Nanobody variants against acyl carrier protein

The target was acyl carrier protein, a small acidic protein that carries growing chains during fatty acid synthesis.

Target sequence: MSDQIFQRVKQIIVKQLGVDEDKVTLEARFIDDLGADSLDTVEVVMAFEEEFGCEISDDASQKIMSVQDAVSFLSENATK

Starting nanobody (VHH): QVQLQESGGGLVEAGGSLRLSCLGSGLTSSIYAVGWFRQAPGKEREFVASIFLRRGTTNYADSVKGRFTISRDNAKNTVYLQMSSLKPEDTAVYYCAGRISPSNYVWGQGTQVTVSS

Computed backbone of the complex, before any changes:
Amino acid sequence: MSDQIFQRVKQIIVKQLGVDEDKVTLEARFIDDLGADSLDTVEVVMAFEEEFGCEISDDASQKIMSVQDAVSFLSENATK
Amino acid sequence: QVQLQESGGGLVEAGGSLRLSCLGSGLTSSIYAVGWFRQAPGKEREFVASIFLRRGTTNYADSVKGRFTISRDNAKNTVYLQMSSLKPEDTAVYYCAGRISPSNYVWGQGTQVTVSS
């Protein structure tokens, strides 16, 4: 279920960005809402690859701007 | 060009410890994270641990959590993997990898770790 993926995504975001769990909603945007800069988003995307066992191309990573974007991508591409 | 060189591999008895080193001239410029991967004969290369250089965040594969520790020494441009409580299942070639972007890696040549029972 995507809820299990959402919880895993949330924990990565909390760890990588140092934000409170309650700030990490599906609608939250990495830069606008969670205080990430462009370098933070690179590291967050790399952490998603490590957790979910998938490759996230540079083109795909540019389309991942919100938590929901990440959950949608990982639901379709995760291998673990 | 960035060059990564692993060292510290060898033969160790089960339950023992070993520290791997990854030395690289480009660790402070174009690389965002350093990871360790391993590949046993006949198996796919698998993620072991990573350290994100900007914030120092570490990540571990479930199979090594609590036993392995990744760290870095910025002054020496070196990343370490401290391996403890080693098991025969940890036997593999261990590769250091520098990540330039989400899908791009620079790989070292690998160092053999053999854990005897």

The site was largely helical. It combined the target's nonpolar Leu39, Val42, Val45, Met46 and Ala47 with the acidic Asp37, Asp40, Glu43, Glu49, Glu50 and Asp58, and had Lys15 and Gln16 on one flank. Residues are numbered sequentially along each chain, not by an antibody scheme. All structures and outcomes here were computed, and none was tested experimentally. Each step altered the best design so far, called the parent, and every changed residue was the binder's.

Step 1, Ser101→Thr in CDR3, gave a poorer predicted binder. The serine had only grazed the target's Met46 and Asp58, and the variant could not be placed reliably. Such light contacts did not explain the result, though a branched side chain may have suited the loop less well.

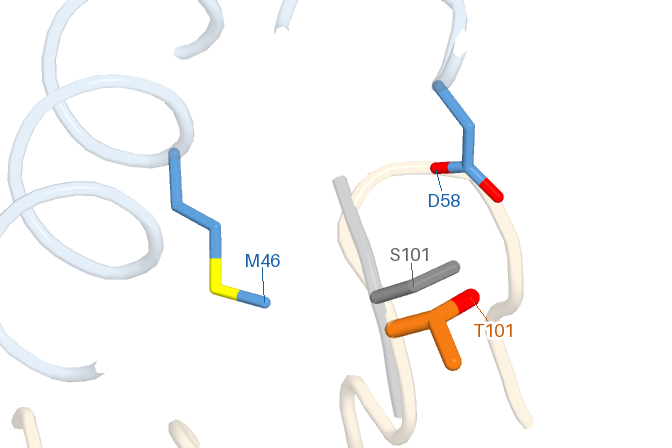
Ser101→Thr near Met46 and Asp58, with the old side chain gray, the new one orange and target residues blue. Dashes in these pictures mark polar contacts in a single prediction; only those that persist from model to model count as bonds in the text.

In step 2, Arg99→Pro + Ser103→Ile was predicted to destabilize the complex. Arg99 in CDR3 had formed salt bridges with the target's Glu49 and Glu50, lain against Met46 and hydrogen-bonded to its backbone, while Ser103 made only faint contacts. No dependable pose emerged. Proline has neither arginine's charge nor its reach, making it the likelier cause, but the changes were not separated.

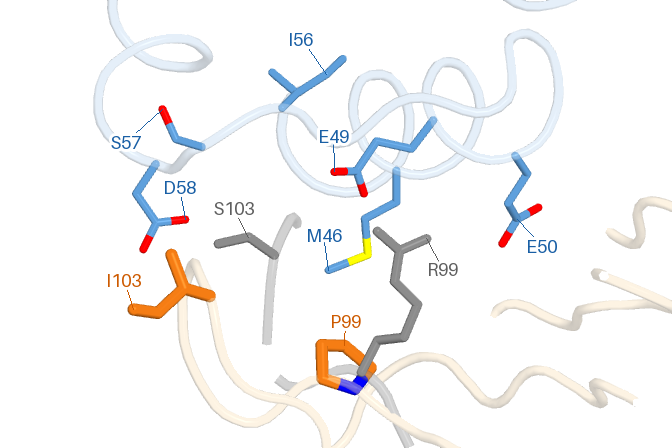
Arg99→Pro + Ser103→Ile overlaid on the parent's pose, near the target's Met46, Glu49, Glu50 and Asp58.

Phe52→Trp, step 3, was inferior by the score. This CDR2 phenylalanine had rested on the target's Glu43, Met46, Ala47 and Glu50. With tryptophan the binding mode became uncertain, suggesting that a larger ring did not fit there.

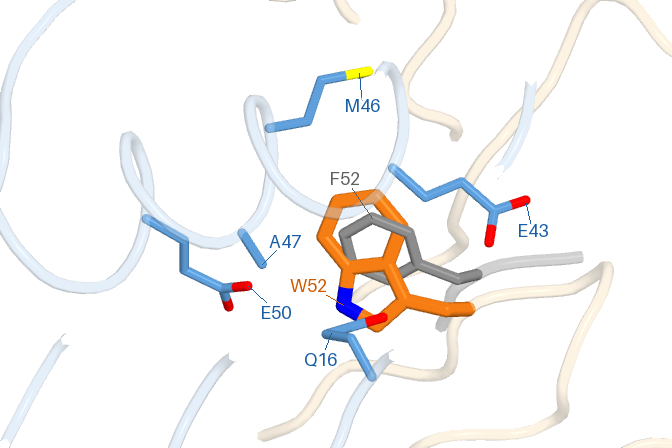
Phe52→Trp beside the target's Gln16, Glu43, Met46, Ala47 and Glu50.

Step 4 introduced Thr57→Ile + Asn104→His, which was predicted to bind far better and became the parent. Like the threonine, Ile57 in CDR2 lay against the target's Lys15 and Gln16, perhaps covering their aliphatic stems more fully. Neither residue at CDR3 position 104 made a lasting contact. Elsewhere, the binder's Arg54 gained a salt bridge with Glu43, and its Pro102 reached Val42. Neither change could be credited alone.

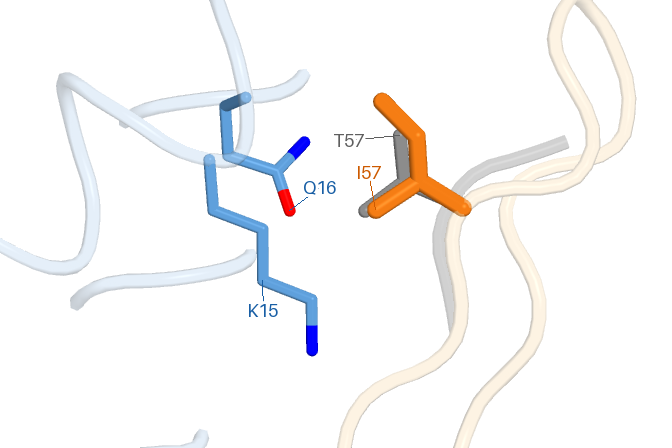
Thr57→Ile against the target's Lys15 and Gln16.

With Ser103→Thr in step 5, the design was a much poorer predicted binder. In the new parent, this CDR3 serine made a backbone hydrogen bond with the target's Glu49 and leaned on Glu55, whereas threonine merely brushed Ile56 and Ser57. The binder's Asn59 also lost a hydrogen bond to Gln16, and Pro102 lost Val42. The extra methyl group may have shifted the loop and disturbed the wider interface.

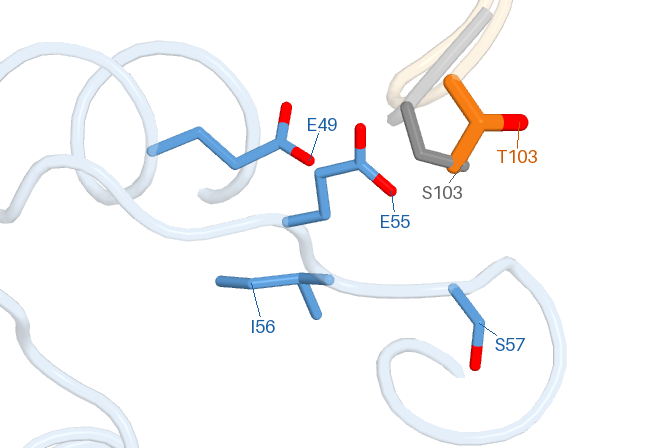
Ser103→Thr near the target's Glu49, Glu55, Ile56 and Ser57.

Step 6, Ile100→Leu + Pro102→Leu in CDR3, was predicted to stabilize the complex, and both changes were kept. Ile100 had skimmed the target's Met46, and Leu100 had no persistent contact. Leu102 retained proline's contacts with Val45 and Met46 but not Val42. The Arg99 salt bridge to Glu50 and the Ser103 backbone bond to Glu49 also disappeared. Leucine plausibly suited this nonpolar patch, but the contacts did not account for the gain.

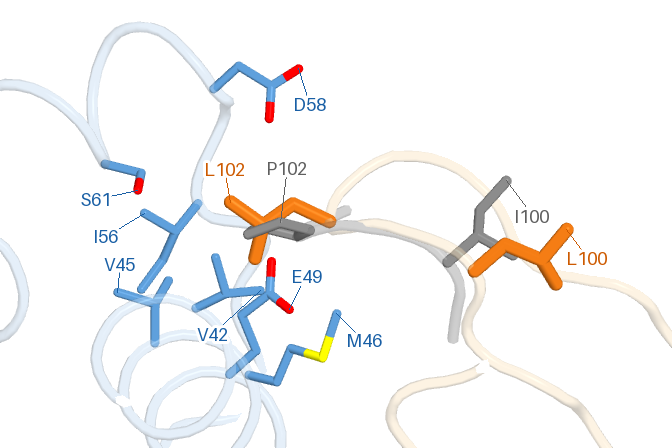
Ile100→Leu + Pro102→Leu with target residues including Val42, Val45 and Met46.

Phe52→Glu + Arg55→Ile, in step 7, was far inferior by the score and had no trustworthy pose. The first change replaced the ring over the target's Met46 and Ala47 with a carboxylate, where Glu43 and Glu50 would probably repel it. The second removed a CDR2 salt bridge to Asp40. Either could have been enough.

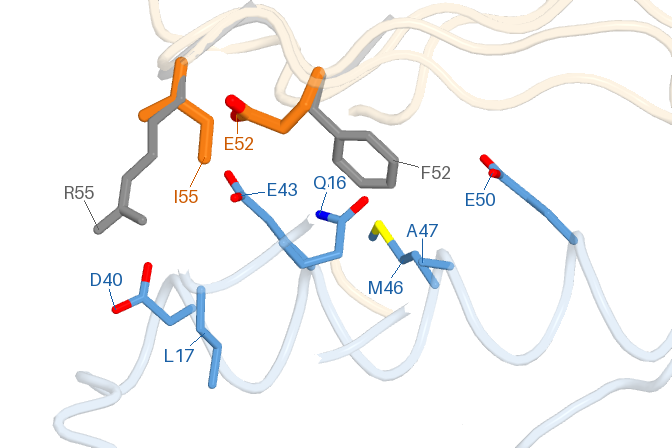
Phe52→Glu + Arg55→Ile overlaid on the parent's pose, near the target's Asp40, Glu43, Met46 and Glu50.

In step 8, Arg99→Leu + Ser101→Gly was predicted to bind far worse, and its position on the target was unresolved. Leucine might imitate arginine's packing against the target's Met46 but could not form its salt bridge with Glu49. Glycine replaced a serine that scarcely met Met46 and may have loosened CDR3, so the cause was ambiguous.

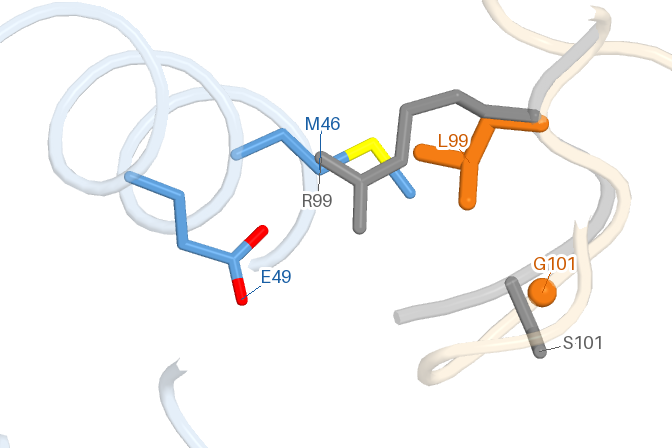
Arg99→Leu + Ser101→Gly overlaid on the parent's pose, beside the target's Met46 and Glu49.

Step 9 tried Leu102→Glu and produced a much poorer predicted binder. Leucine had covered the target's Val45 and Met46, while the glutamate variant had no well-defined pose. Burying a charge against nonpolar side chains is costly, and the nearby Asp58 may have added repulsion.

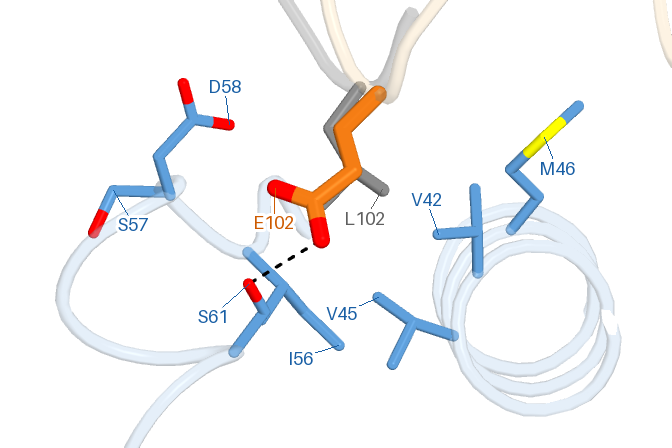
Leu102→Glu near the target's Val42, Val45, Met46 and Asp58.

Phe52→Arg in step 10 was predicted to destabilize the complex greatly, and the docking became unreliable. Although the target's Glu43 and Glu50 offered opposite charges, phenylalanine had also covered Met46 and Ala47. Together with the tryptophan and glutamate variants, this suggested that the position needed a nonpolar group of about phenylalanine's size.

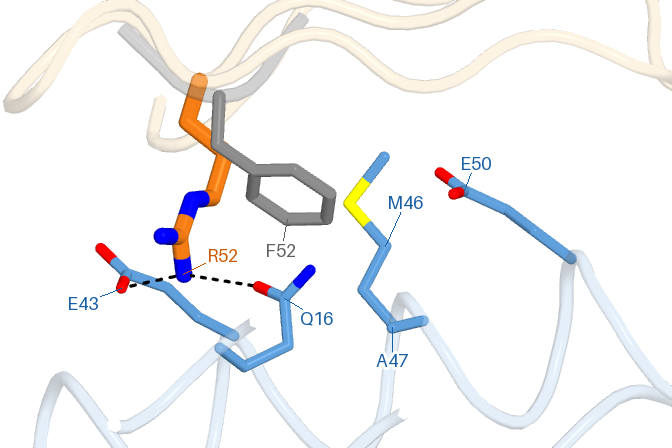
Phe52→Arg among the target's Glu43, Met46, Ala47 and Glu50.

Step 11 combined Tyr32→Phe + Arg54→Glu and was far inferior by the score, with no credible pose. Tyr32 in CDR1 had contacted the target's Leu39, Val42 and Met46, and phenylalanine preserved its ring. Arg54 in CDR2 had lain on Leu39 and paired with Asp40 and Glu43. Reversing its charge beside those acids seemed the likelier cause, although this was not isolated.

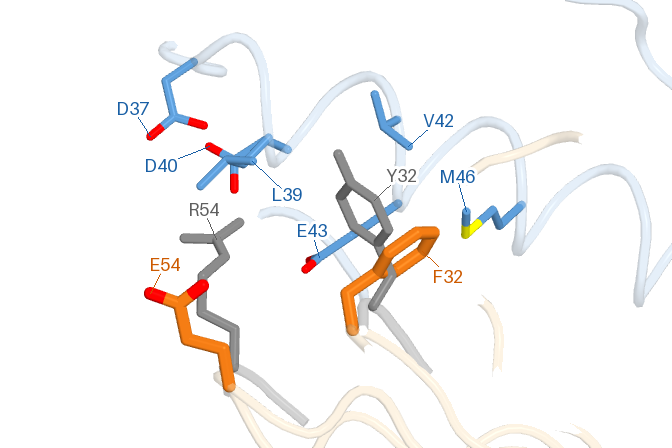
Tyr32→Phe + Arg54→Glu overlaid on the parent's pose, near the target's Leu39, Asp40, Glu43 and Met46.

For Arg54→Tyr + Ser101→Asn, step 12, predicted binding was far worse. Tyrosine could in principle cover the target's Leu39, but it had no charge to offer Asp40 and Glu43. Ser101 had been only marginally in contact with Met46. The pose was again uncertain, consistent with a need for arginine at 54, though Asn101 may have contributed.

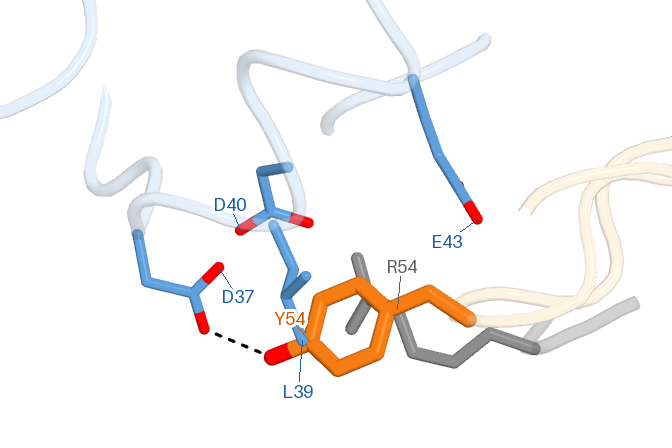
Arg54→Tyr beside the target's Asp37, Leu39, Asp40 and Glu43.

Step 13, Arg99→Ser, was predicted to destabilize the complex severely and yielded no convincing placement. This time the arginine was replaced alone. A short, neutral serine presumably could neither span the target's Met46 nor substitute for the salt bridge to Glu49.

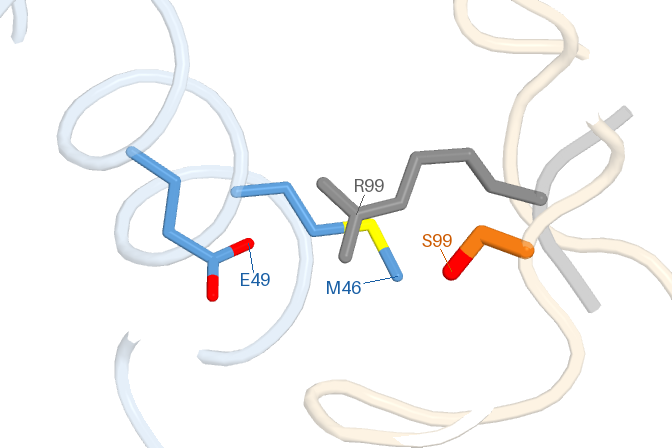
Arg99→Ser near the target's Met46 and Glu49.

Tyr32→Leu, in step 14, gave a better predicted binder and was carried forward. Of the tyrosine's partners on the target, Leu39, Val42 and Met46, leucine retained only Met46. However, the binder's Phe52 now reached Gln16, and Ser103 hydrogen-bonded to Asp58. The smaller CDR1 side chain may have let the other loops settle more favorably.

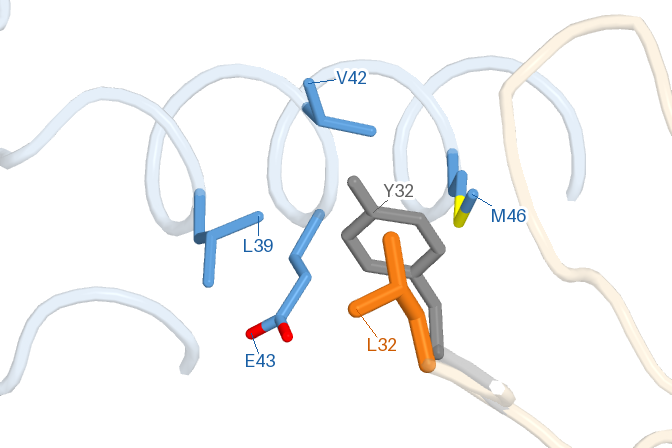
Tyr32→Leu with the target's Leu39, Val42, Glu43 and Met46.

In step 15, Arg99→Asn was far inferior by the score. Asparagine still touched the target's Met46 but lost the salt bridge to Glu49. The binder's Tyr105 gained a hydrogen bond to Glu49, and Leu32 and Leu102 both reached Val42, yet these did not compensate. All four replacements at 99 had removed the positive charge, which suggested that the ion pair mattered.

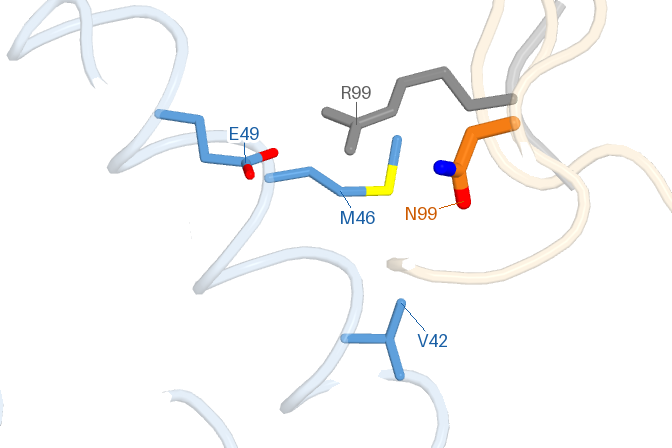
Arg99→Asn near the target's Val42, Met46 and Glu49.

Step 16, Arg55→Gln + Asn59→Tyr in CDR2, was predicted to bind much worse. Arg55 had paired with the target's Asp40 and hydrogen-bonded to the Gln16 backbone, but glutamine hardly reached either. Tyr59 kept asparagine's hydrogen bond to Gln16, lost the one to Lys15, and lay against both residues and Ala47. Phe52 also lost Gln16 and Glu50, and Arg54 lost a salt bridge to Asp37. The lost charge, the added bulk or both may have displaced the loop.

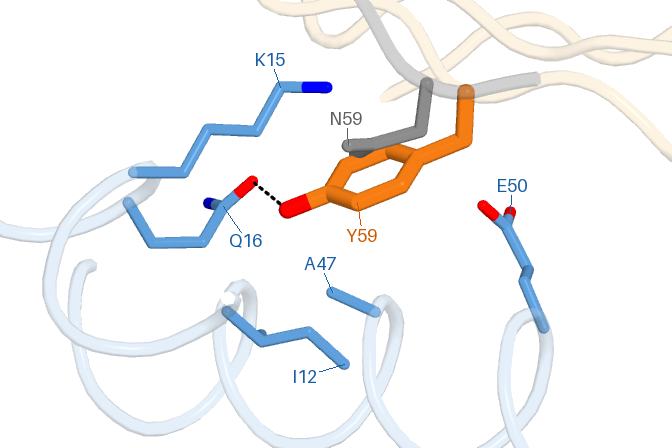
Asn59→Tyr near the target's Lys15, Gln16, Ala47 and Glu50.

Leu102→Lys + Tyr105→Arg, step 17, was a far poorer predicted binder. Lys102 contacted the target's Val42 and Asp58 instead of Val45 and Met46. Arg105, also in CDR3, turned a glancing contact with Glu49 into a salt bridge. Uncovering the nonpolar patch may have outweighed that bridge, in keeping with the glutamate result at 102, but the two effects could not be separated.

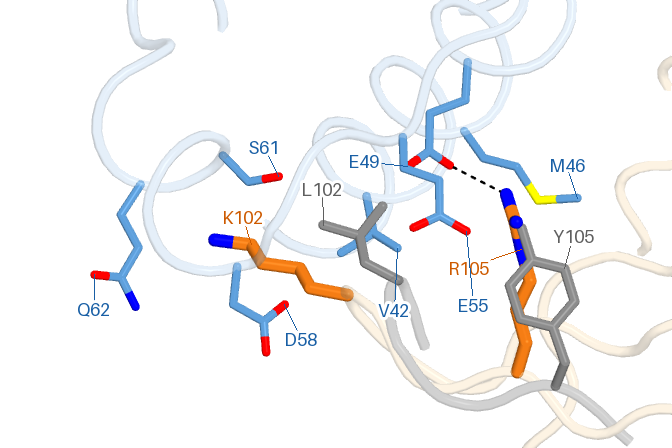
Leu102→Lys + Tyr105→Arg with target residues including Val42, Met46, Glu49 and Asp58.

The best design was the parent from step 14, carrying Tyr32→Leu + Thr57→Ile + Ile100→Leu + Pro102→Leu + Asn104→His. It was predicted to bind far better than the start, with a confidently modelled interface.

Final sequence: QVQLQESGGGLVEAGGSLRLSCLGSGLTSSILAVGWFRQAPGKEREFVASIFLRRGITNYADSVKGRFTISRDNAKNTVYLQMSSLKPEDTAVYYCAGRLSLSHYVWGQGTQVTVSS

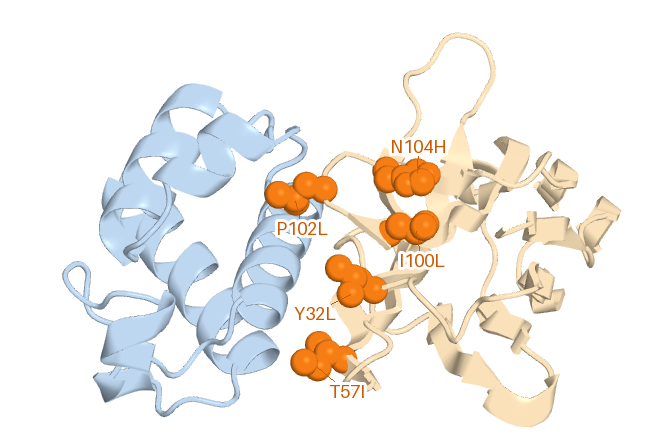
The final complex, with the target pale blue, the binder pale orange and the side chains differing from the start as orange spheres.

The predictions favored nonpolar cover over the target's Met46 and its neighbors, supplied by the binder's Leu32, Phe52 and Leu102. Around that center they favored arginines facing the acids: Arg99 with Glu49, Arg54 with Asp37, Asp40 and Glu43, and Arg55 with Asp40. The evidence was strongest for Arg99, since the other two were only changed in pairs. The binder's Ile57, Thr58 and Asn59 held the Lys15 and Gln16 flank through packing and hydrogen bonds, and a small Ser103 bonded to Asp58. Framework Phe47 and CDR2 Ser50 met Glu50 but were never varied.

The predictions argued against a larger ring at binder position 52, threonine at 101 or 103, and giving up any of the three arginines. They also disfavored charge of either sign at 52 or 102. On this acidic target, positive charge appeared useful where it reached a carboxylate without displacing a nonpolar contact.